# Editing a nanobody against an anti-sigma factor antagonist

The target is an anti-sigma factor antagonist from Alphaproteobacteria: MNMTEEMRGEVLVLRLAEARLDASKAPALREELIRRVEAGHDRIVLDLSATEFMDSSGLGALVSGLKRMGARGTLAIAGAQGAVARLFQLTRMDRVFALHPSTDAALAQFGV

The starting nanobody, numbered sequentially rather than by an antibody scheme, is: QVQLQESGGGLVQAGGSLRLSCAASGNTDSIVIMGWYRQAPGKEREFVAGINIQGGTDYADSVKGRFTISRDNAKNTVYLQMNSLKPEDTAVYYCAVDTFDPDSGYDETDYWGQGTQVTVSS

Predicted starting complex, target first:
Amino acid sequence: MNMTEEMRGEVLVLRLAEARLDASKAPALREELIRRVEAGHDRIVLDLSATEFMDSSGLGALVSGLKRMGARGTLAIAGAQGAVARLFQLTRMDRVFALHPSTDAALAQFGV
Amino acid sequence: QVQLQESGGGLVQAGGSLRLSCAASGNTDSIVIMGWYRQAPGKEREFVAGINIQGGTDYADSVKGRFTISRDNAKNTVYLQMNSLKPEDTAVYYCAVDTFDPDSGYDETDYWGQGTQVTVSS
Repeated sequence: MNMTEEMRGEVLVLRLAEARLDASKAPALREELIRRVEAGHDRIVLDLSATEFMDSSGLGALVSGLKRMGARGTLAIAGAQGAVARLFQLTRMDRVFALHPSTDAALAQFGV
Repeated sequence: QVQLQESGGGLVQAGGSLRLSCAASGNTDSIVIMGWYRQAPGKEREFVAGINIQGGTDYADSVKGRFTISRDNAKNTVYLQMNSLKPEDTAVYYCAVDTFDPDSGYDETDYWGQGTQVTVSS
């Protein structure tokens, strides 16, 4: 999976370099998210600004990460735009995910 | 399939407190929001409070500052702490859940409990 990571204080920033998050990529994304949650990361920003398309399989991977983290932590989504932003809105998953216009905005919410 | 069981309702004097519980069983992995709704006689069912799987909460304006929703993730149980109760809080309180499944998508208020009566006397 094409992804970079960076620690900003106690927040893990994951920048996805995948144009499409569909059934072909969702299992890998789920594994990467769960692995980092199990390693003890409880504050994660996932930057989706390079992603142009996502379907319900991609959303399912994100939900799996949220469920593994539970109420003890936060998975914030940054930079969702175009069709990806519309998917969150149309599915009402903007009620479930913390959405931010950019990684910098998400980090500000964590006080970084 | 998700099954919901409410408890904790009863009769209480105005200014008193009650704590409602709702335990979820069955396919609880699909749950993304748990919440409380209420219906007084002759009125439409209305939203009271909700909590998502990240711990984010939402409240109806009529209960803000008096009611607190919380969740025990290990038990798939949601609680509603109701303080400073008023006669107008008298209603049947229902637990409901929103679900998400990659095959069927997001379903708002997909499953409901049978309800528990709260009666607030003056």

Every structure and binding outcome here is a computed prediction, not a measurement.

## Step 1: V32→W, I53→W, Q54→Y

The starting design is the first incumbent. Its V32 in CDR1 touches target V96, and I53 in CDR2 touches target L66, K67 and V96. Binder Q54 meets target L66 and hydrogen-bonds to the backbone of L75 and V96. Set against the incumbent, the variant's predicted binding is far inferior.

No reliable pose emerges. Three large aromatics may overcrowd this patch, though no single edit can be blamed.

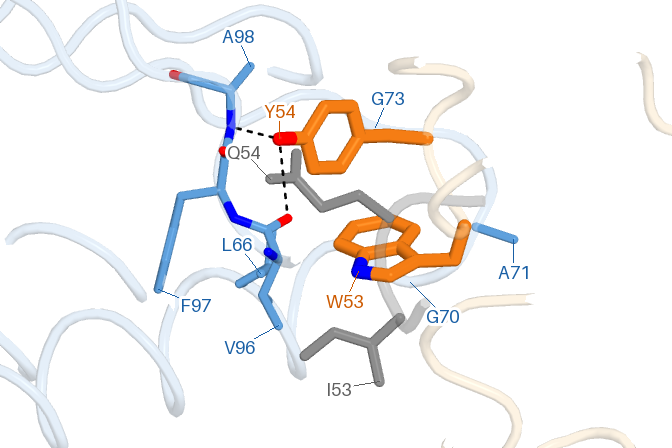
Q54→Y and I53→W near target L66, A71 and V96, with old side chains gray, new ones orange and target residues blue. These views use one predicted model apiece and draw its polar contacts as dashes; the text follows the consensus of the predictions, so the two can differ.

## Step 2: V32→L

This edit lengthens the binder side chain resting against target V96. The variant's modelled binding is weaker than the incumbent's.

L32 reaches target V63 and M93 as well as V96. However, binder P102 loses its backbone hydrogen bond to target S56, and binder Y106 loses its packing against target R92 and M93. The extra bulk may unsettle CDR3 in this background.

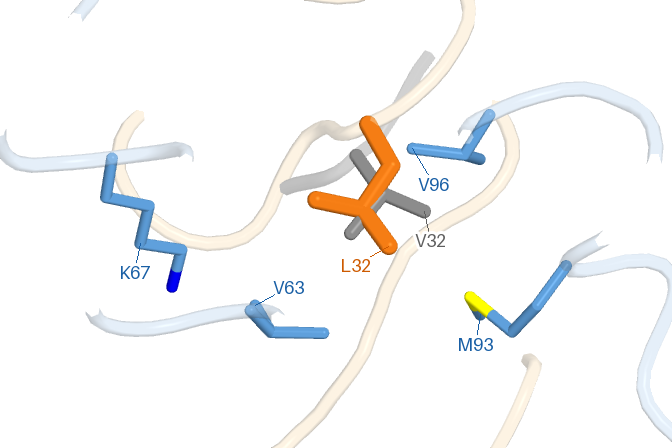
V32→L beside target V63, K67, M93 and V96.

## Step 3: N52→K, Q54→R, E108→R

In CDR2, N52 hydrogen-bonds to the target backbone at R95 and touches V96, while Q54 bonds to it at L75 and V96. In CDR3, E108 forms salt bridges with target R92 and R95. Per the model, the edits probably impair recognition severely.

The binder cannot be placed with confidence. Adding positive charge near target arginines plausibly causes repulsion, and the backbone bonds may suffer too.

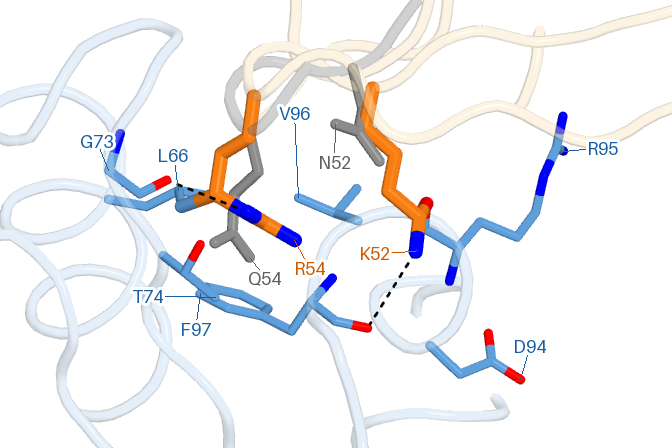
Q54→R and N52→K near target L66, R95 and V96.

## Step 4: D29→S, V32→L, Y106→L

In CDR1, D29 bonds through its backbone to target K67, and V32 touches target V96. In CDR3, Y106 lies against target T91, R92 and M93 and hydrogen-bonds to R95. The variant shows a predicted affinity gain and becomes the incumbent.

S29 keeps the bond to target K67, and L32 touches target M93 and V96. L106 makes a backbone-to-backbone hydrogen bond with target T91 and contacts R92, R95 and V96, while binder P102 loses its bond to target S56. Since V32→L alone fares worse, the gain presumably depends on one or both of its companions.

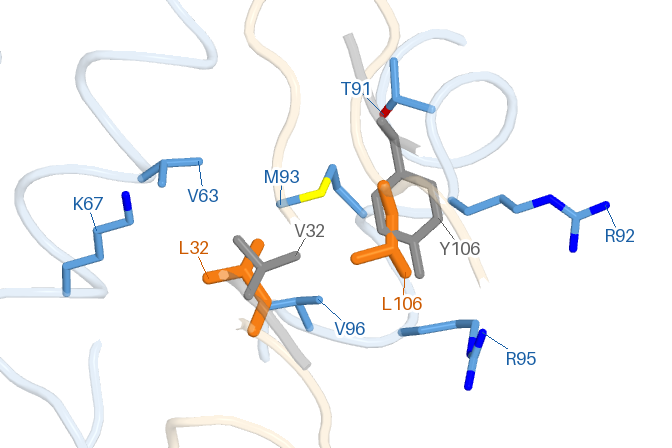
Y106→L and V32→L among target T91, R92, M93, R95 and V96.

## Step 5: S29→L

Binder S29 holds target K67 through a backbone hydrogen bond. With leucine here, the predicted binding outlook is strongly negative.

The model finds no dependable pose. A backbone contact does not explain such sensitivity to the side chain, but CDR1 may need a small polar residue here to keep its shape.

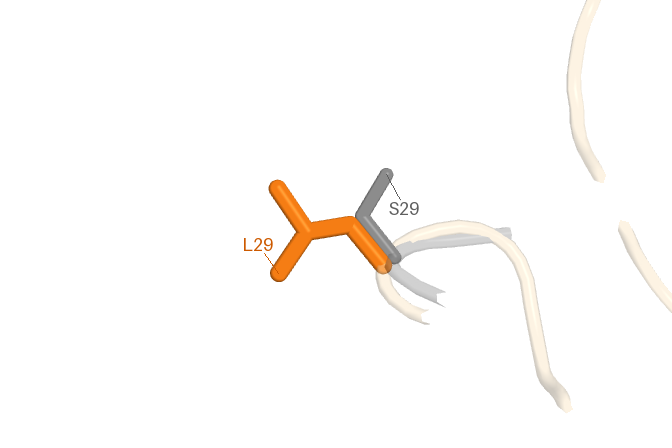
S29→L laid onto the earlier design's pose, with no target residue close enough to draw.

## Step 6: S30→W, Q54→V, L106→S

Binder S30 only grazes target K67, and binder Q54 meets target L66 and the L75 backbone. Binder L106 bonds to target T91 and contacts R92, R95 and V96. Compared with the incumbent, this variant's computed binding is far inferior.

Its placement is uncertain. Valine cannot make glutamine's side-chain hydrogen bond, and serine offers less packing surface than leucine, but neither effect can be separated from the added tryptophan.

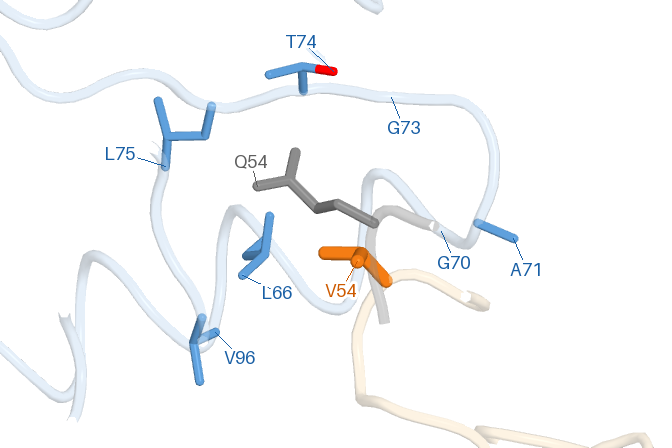
Q54→V near target L66, T74, L75 and V96.

## Step 7: I33→D, F100→V, G105→I

I33 in CDR1 rests against target R95 and V96. In CDR3, F100 covers target L59, V63 and M93, and G105 skims target T91 and M93. The variant's expected binding is much weaker than the incumbent's.

No convincing complex forms. Likely contributors are a charge placed against a nonpolar surface, a lost aromatic ring and a stiffer loop.

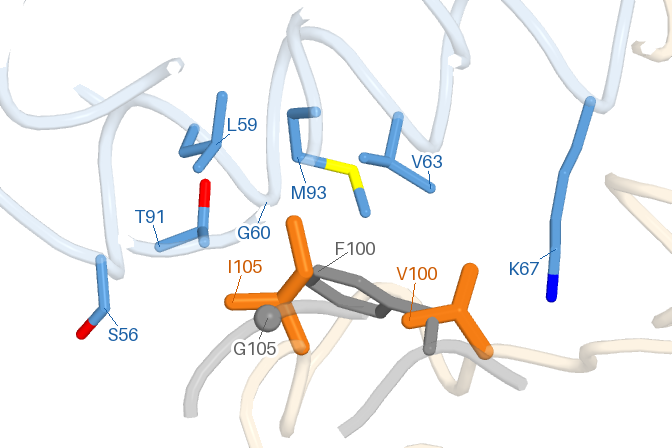
F100→V and G105→I near target L59, V63, T91 and M93.

## Step 8: D107→L

D107 in CDR3 has no lasting contact with the target. Per the model, leucine probably enhances recognition, and this variant becomes the incumbent.

L107 lies against target R92, M93 and V96, and its backbone hydrogen-bonds to R92 and to the T91 backbone. It largely takes over from binder L106, which gives up its T91 bond and its R92 and R95 contacts. Elsewhere, binder L32 reaches target V63, Q54 bonds to the target V96 backbone, and binder D98 forms a salt bridge with target R92. The loop seems to shift to seat the new leucine on a hydrophobic patch.

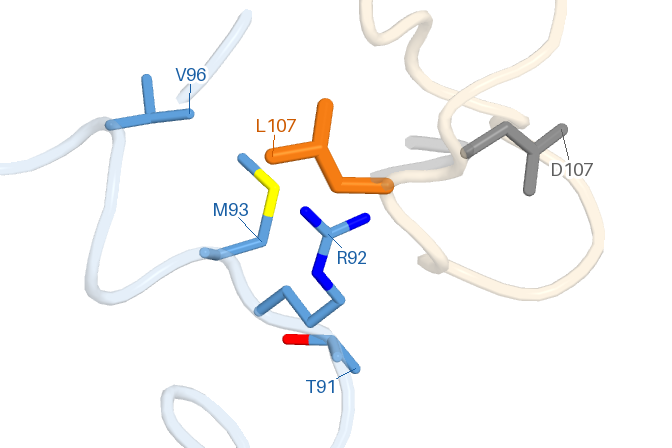
D107→L beside target T91, R92, M93 and V96.

## Step 9: S104→G, L106→I, L107→E

In CDR3, S104 brushes target S56, L106 touches target T91, and L107 sits against target R92, M93 and V96. The variant shows a large predicted affinity loss.

I106 touches target T91 and M93, but G104 and E107 hold no steady contact. Binder D98 and D103 lose their links to target R92 and S56, respectively, and new contacts with target K67 and A71 do not compensate. Charging position 107 is a plausible cause, though this step does not isolate it.

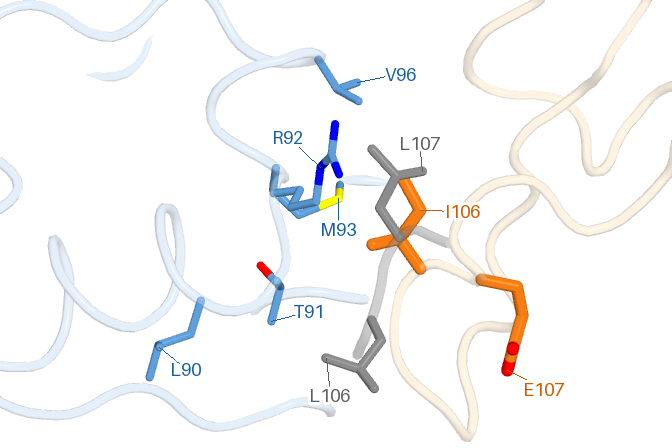
L107→E and L106→I near target T91, R92, M93 and V96.

## Step 10: F100→N, S104→Y, G105→Q

Binder F100 covers target L59, G60, V63 and M93. Binder S104 and G105 lightly touch target S56, with G105 also skimming target L59, T91 and M93. The computed binding outlook is strongly negative.

The model settles on no trustworthy pose. Asparagine probably cannot replace the ring's nonpolar surface, and the two larger residues may crowd the loop.

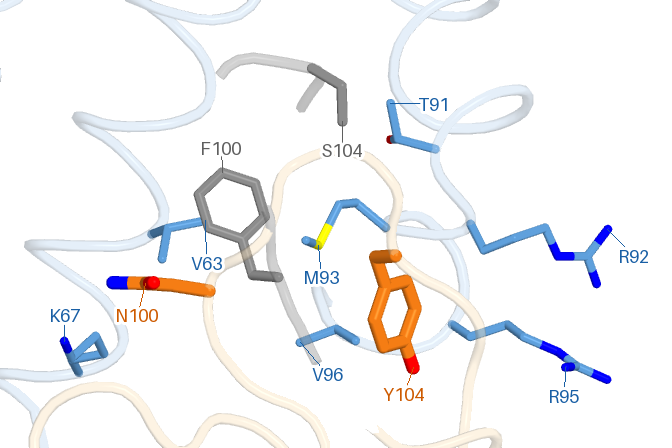
F100→N and S104→Y with target V63, T91, M93 and V96.

## Step 11: T28→I

T28 in CDR1 makes no persistent target contact. Set against the incumbent, the variant's predicted binding is about the same, and the edit is not kept.

I28 also stays clear of the target, which probably explains the tie. Binder D98 loses its salt bridge to target R95 without evident cost.

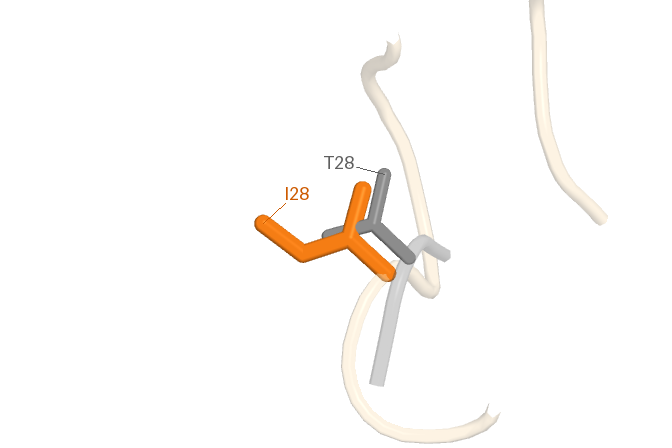
T28→I, with no target residue near enough to show.

## Step 12: I33→D

Binder I33, which leans on target R95 and V96, now changes alone. The variant's modelled binding is far weaker than the incumbent's.

No reliable pose remains. Aspartate might be expected to pair with target R95, but the result suggests that this site needs nonpolar packing instead.

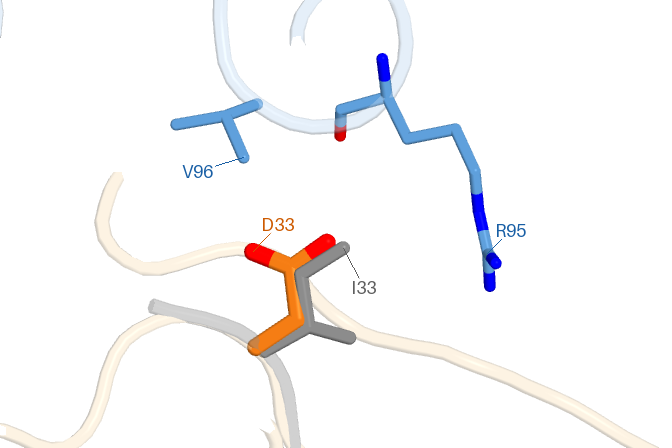
I33→D laid onto the earlier design's pose, beside target R95 and V96.

## Step 13: G105→T

Binder G105 makes only glancing contact with target S56, L59, T91 and M93. Per the model, threonine probably impairs recognition.

T105 rests against target S56, and binder L106 reaches target R92. However, binder D98 and L107 lose polar links to target R92, and binder D103 loses its backbone bond to target S56. Glycine may permit a loop shape that a branched side chain disturbs.

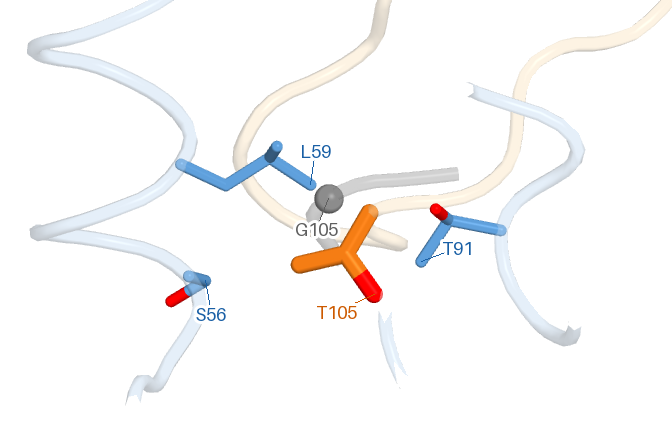
G105→T beside target S56, L59 and T91.

## Step 14: E108→V

Binder E108, salt-bridged in the starting design, only grazes target R92 in the incumbent. The variant shows a predicted affinity gain and becomes the new incumbent.

V108 has no steady target contact. Binder L32 trades target M93 for K67, and binder P102 regains its bond to target S56. Binder S29 and D98 lose their links to target K67 and R92, respectively. These mixed changes do not clearly explain the gain, which may come indirectly from CDR3 shape.

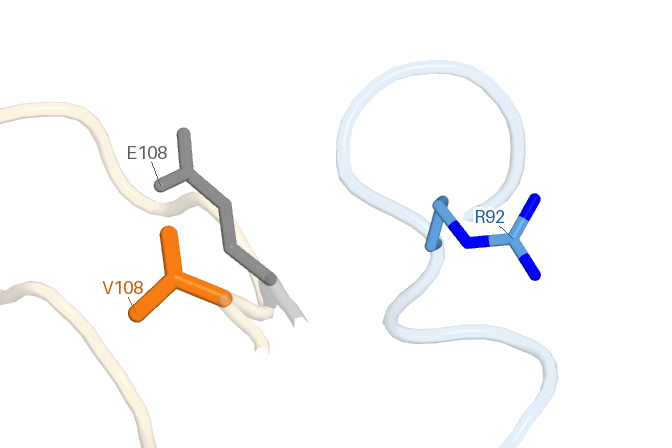
E108→V near target R92.

## Step 15: F100→L

Binder F100 spans target L59, G60 and V63 on one helix, along with M93. With leucine here, the predicted binding outlook is likely negative.

L100 keeps target V63 and M93 but no longer reaches L59 or G60. Binder P102 loses its bond to target S56, while binder L32 regains target M93. Hydrophobicity alone seems insufficient without the ring's breadth.

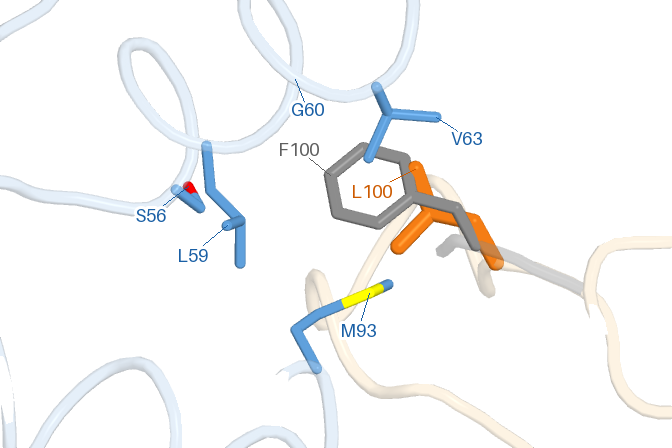
F100→L beside target S56, L59, G60, V63 and M93.

## Step 16: L107→E

Binder L107 pairs its backbone with that of target T91 and contacts R92, M93, R95 and V96. Against the incumbent, the variant's computed binding is far inferior.

E107 holds no lasting contact, and binder P102 loses its bond to target S56. Added contacts with target K67, A71 and M93 do not make up for this. Despite its flanking arginines, the patch apparently needs a hydrophobic partner.

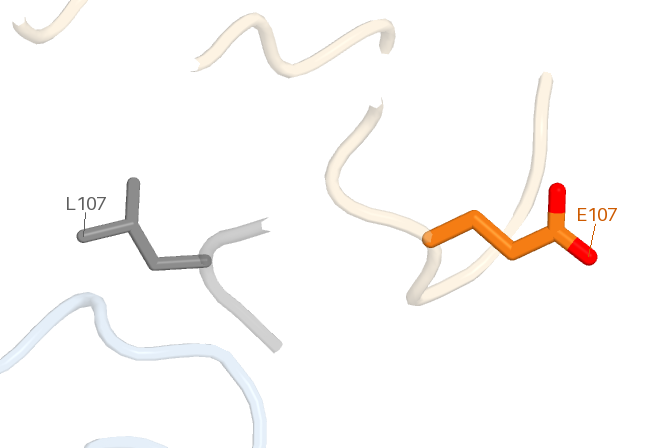
L107→E, with the old binder laid onto the new pose and no target residue close enough to draw.

## Step 17: L107→S

The same binder leucine, seated against target R92, M93, R95 and V96, becomes small, polar and uncharged. The variant's expected binding is much weaker than the incumbent's.

S107 makes no stable contact, and binder L32 loses target V63 and K67 while gaining M93. Binder Q54 also leaves target T74. Since serine and glutamate both fare badly, lost hydrophobic packing is a better explanation than charge alone.

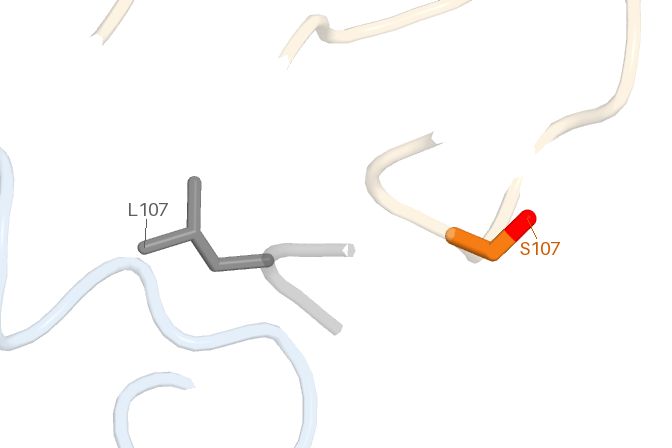
L107→S, with the old binder laid onto the new pose and no target residue within drawing range.

## Step 18: N52→M

N52 in CDR2 hydrogen-bonds to the backbone of target R95. Per the model, methionine probably impairs recognition severely.

M52 touches target V96 but lacks that bond, while binder S29 regains its bond to target K67. Nonpolar contact seems a poor substitute for satisfying the target's backbone here.

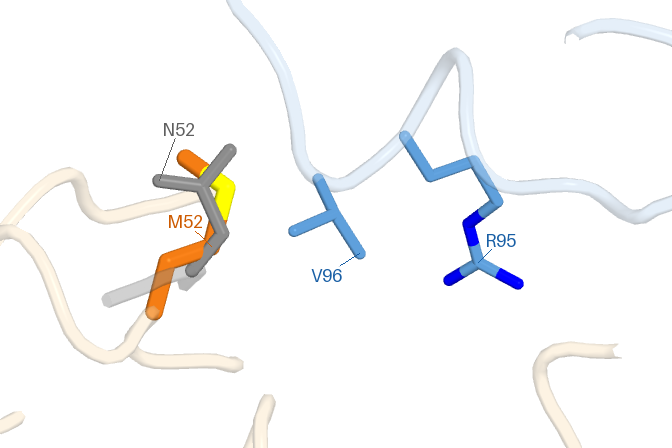
N52→M beside target R95 and V96.

## The final design

The best design is the incumbent from step 14, carrying D29→S, V32→L, Y106→L, D107→L and E108→V. It is predicted to bind far better than the start, with a confidently modelled interface.

Its sequence is: QVQLQESGGGLVQAGGSLRLSCAASGNTSSILIMGWYRQAPGKEREFVAGINIQGGTDYADSVKGRFTISRDNAKNTVYLQMNSLKPEDTAVYYCAVDTFDPDSGLLVTDYWGQGTQVTVSS

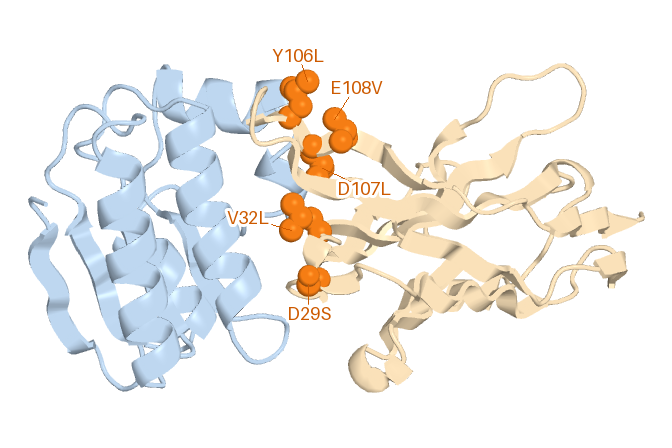
The whole final complex, with the target pale blue, the binder pale orange and side chains that differ from the start as orange spheres.

## What this target wants from a binder

The predictions favor hydrophobic coverage of the surface around target V63, M93 and V96. Binder position 107 does better with leucine than with aspartate, glutamate or serine. Position 100 favors a broad aromatic ring that reaches target L59 and G60, and position 33 favors isoleucine over an acid. Binder L32, I53 and L106 extend the nonpolar face, though none is shown to help on its own.

The favored polar contacts are largely with the target's backbone: binder N52 to R95, Q54 to L75, and the L107 main chain to T91. The case for an amide is clearer at 52, since 54 changes only alongside other edits. The predictions also favor glycine at binder position 105, a small polar residue at 29, and valine over glutamate at 108, possibly for loop shape.

They disfavor acids at binder positions 33 and 107, even with target arginines nearby, and combinations that load CDR2 and its neighbors with large aromatics or positive charges. A new local contact is no guarantee of better predicted binding when it costs contacts elsewhere in CDR3.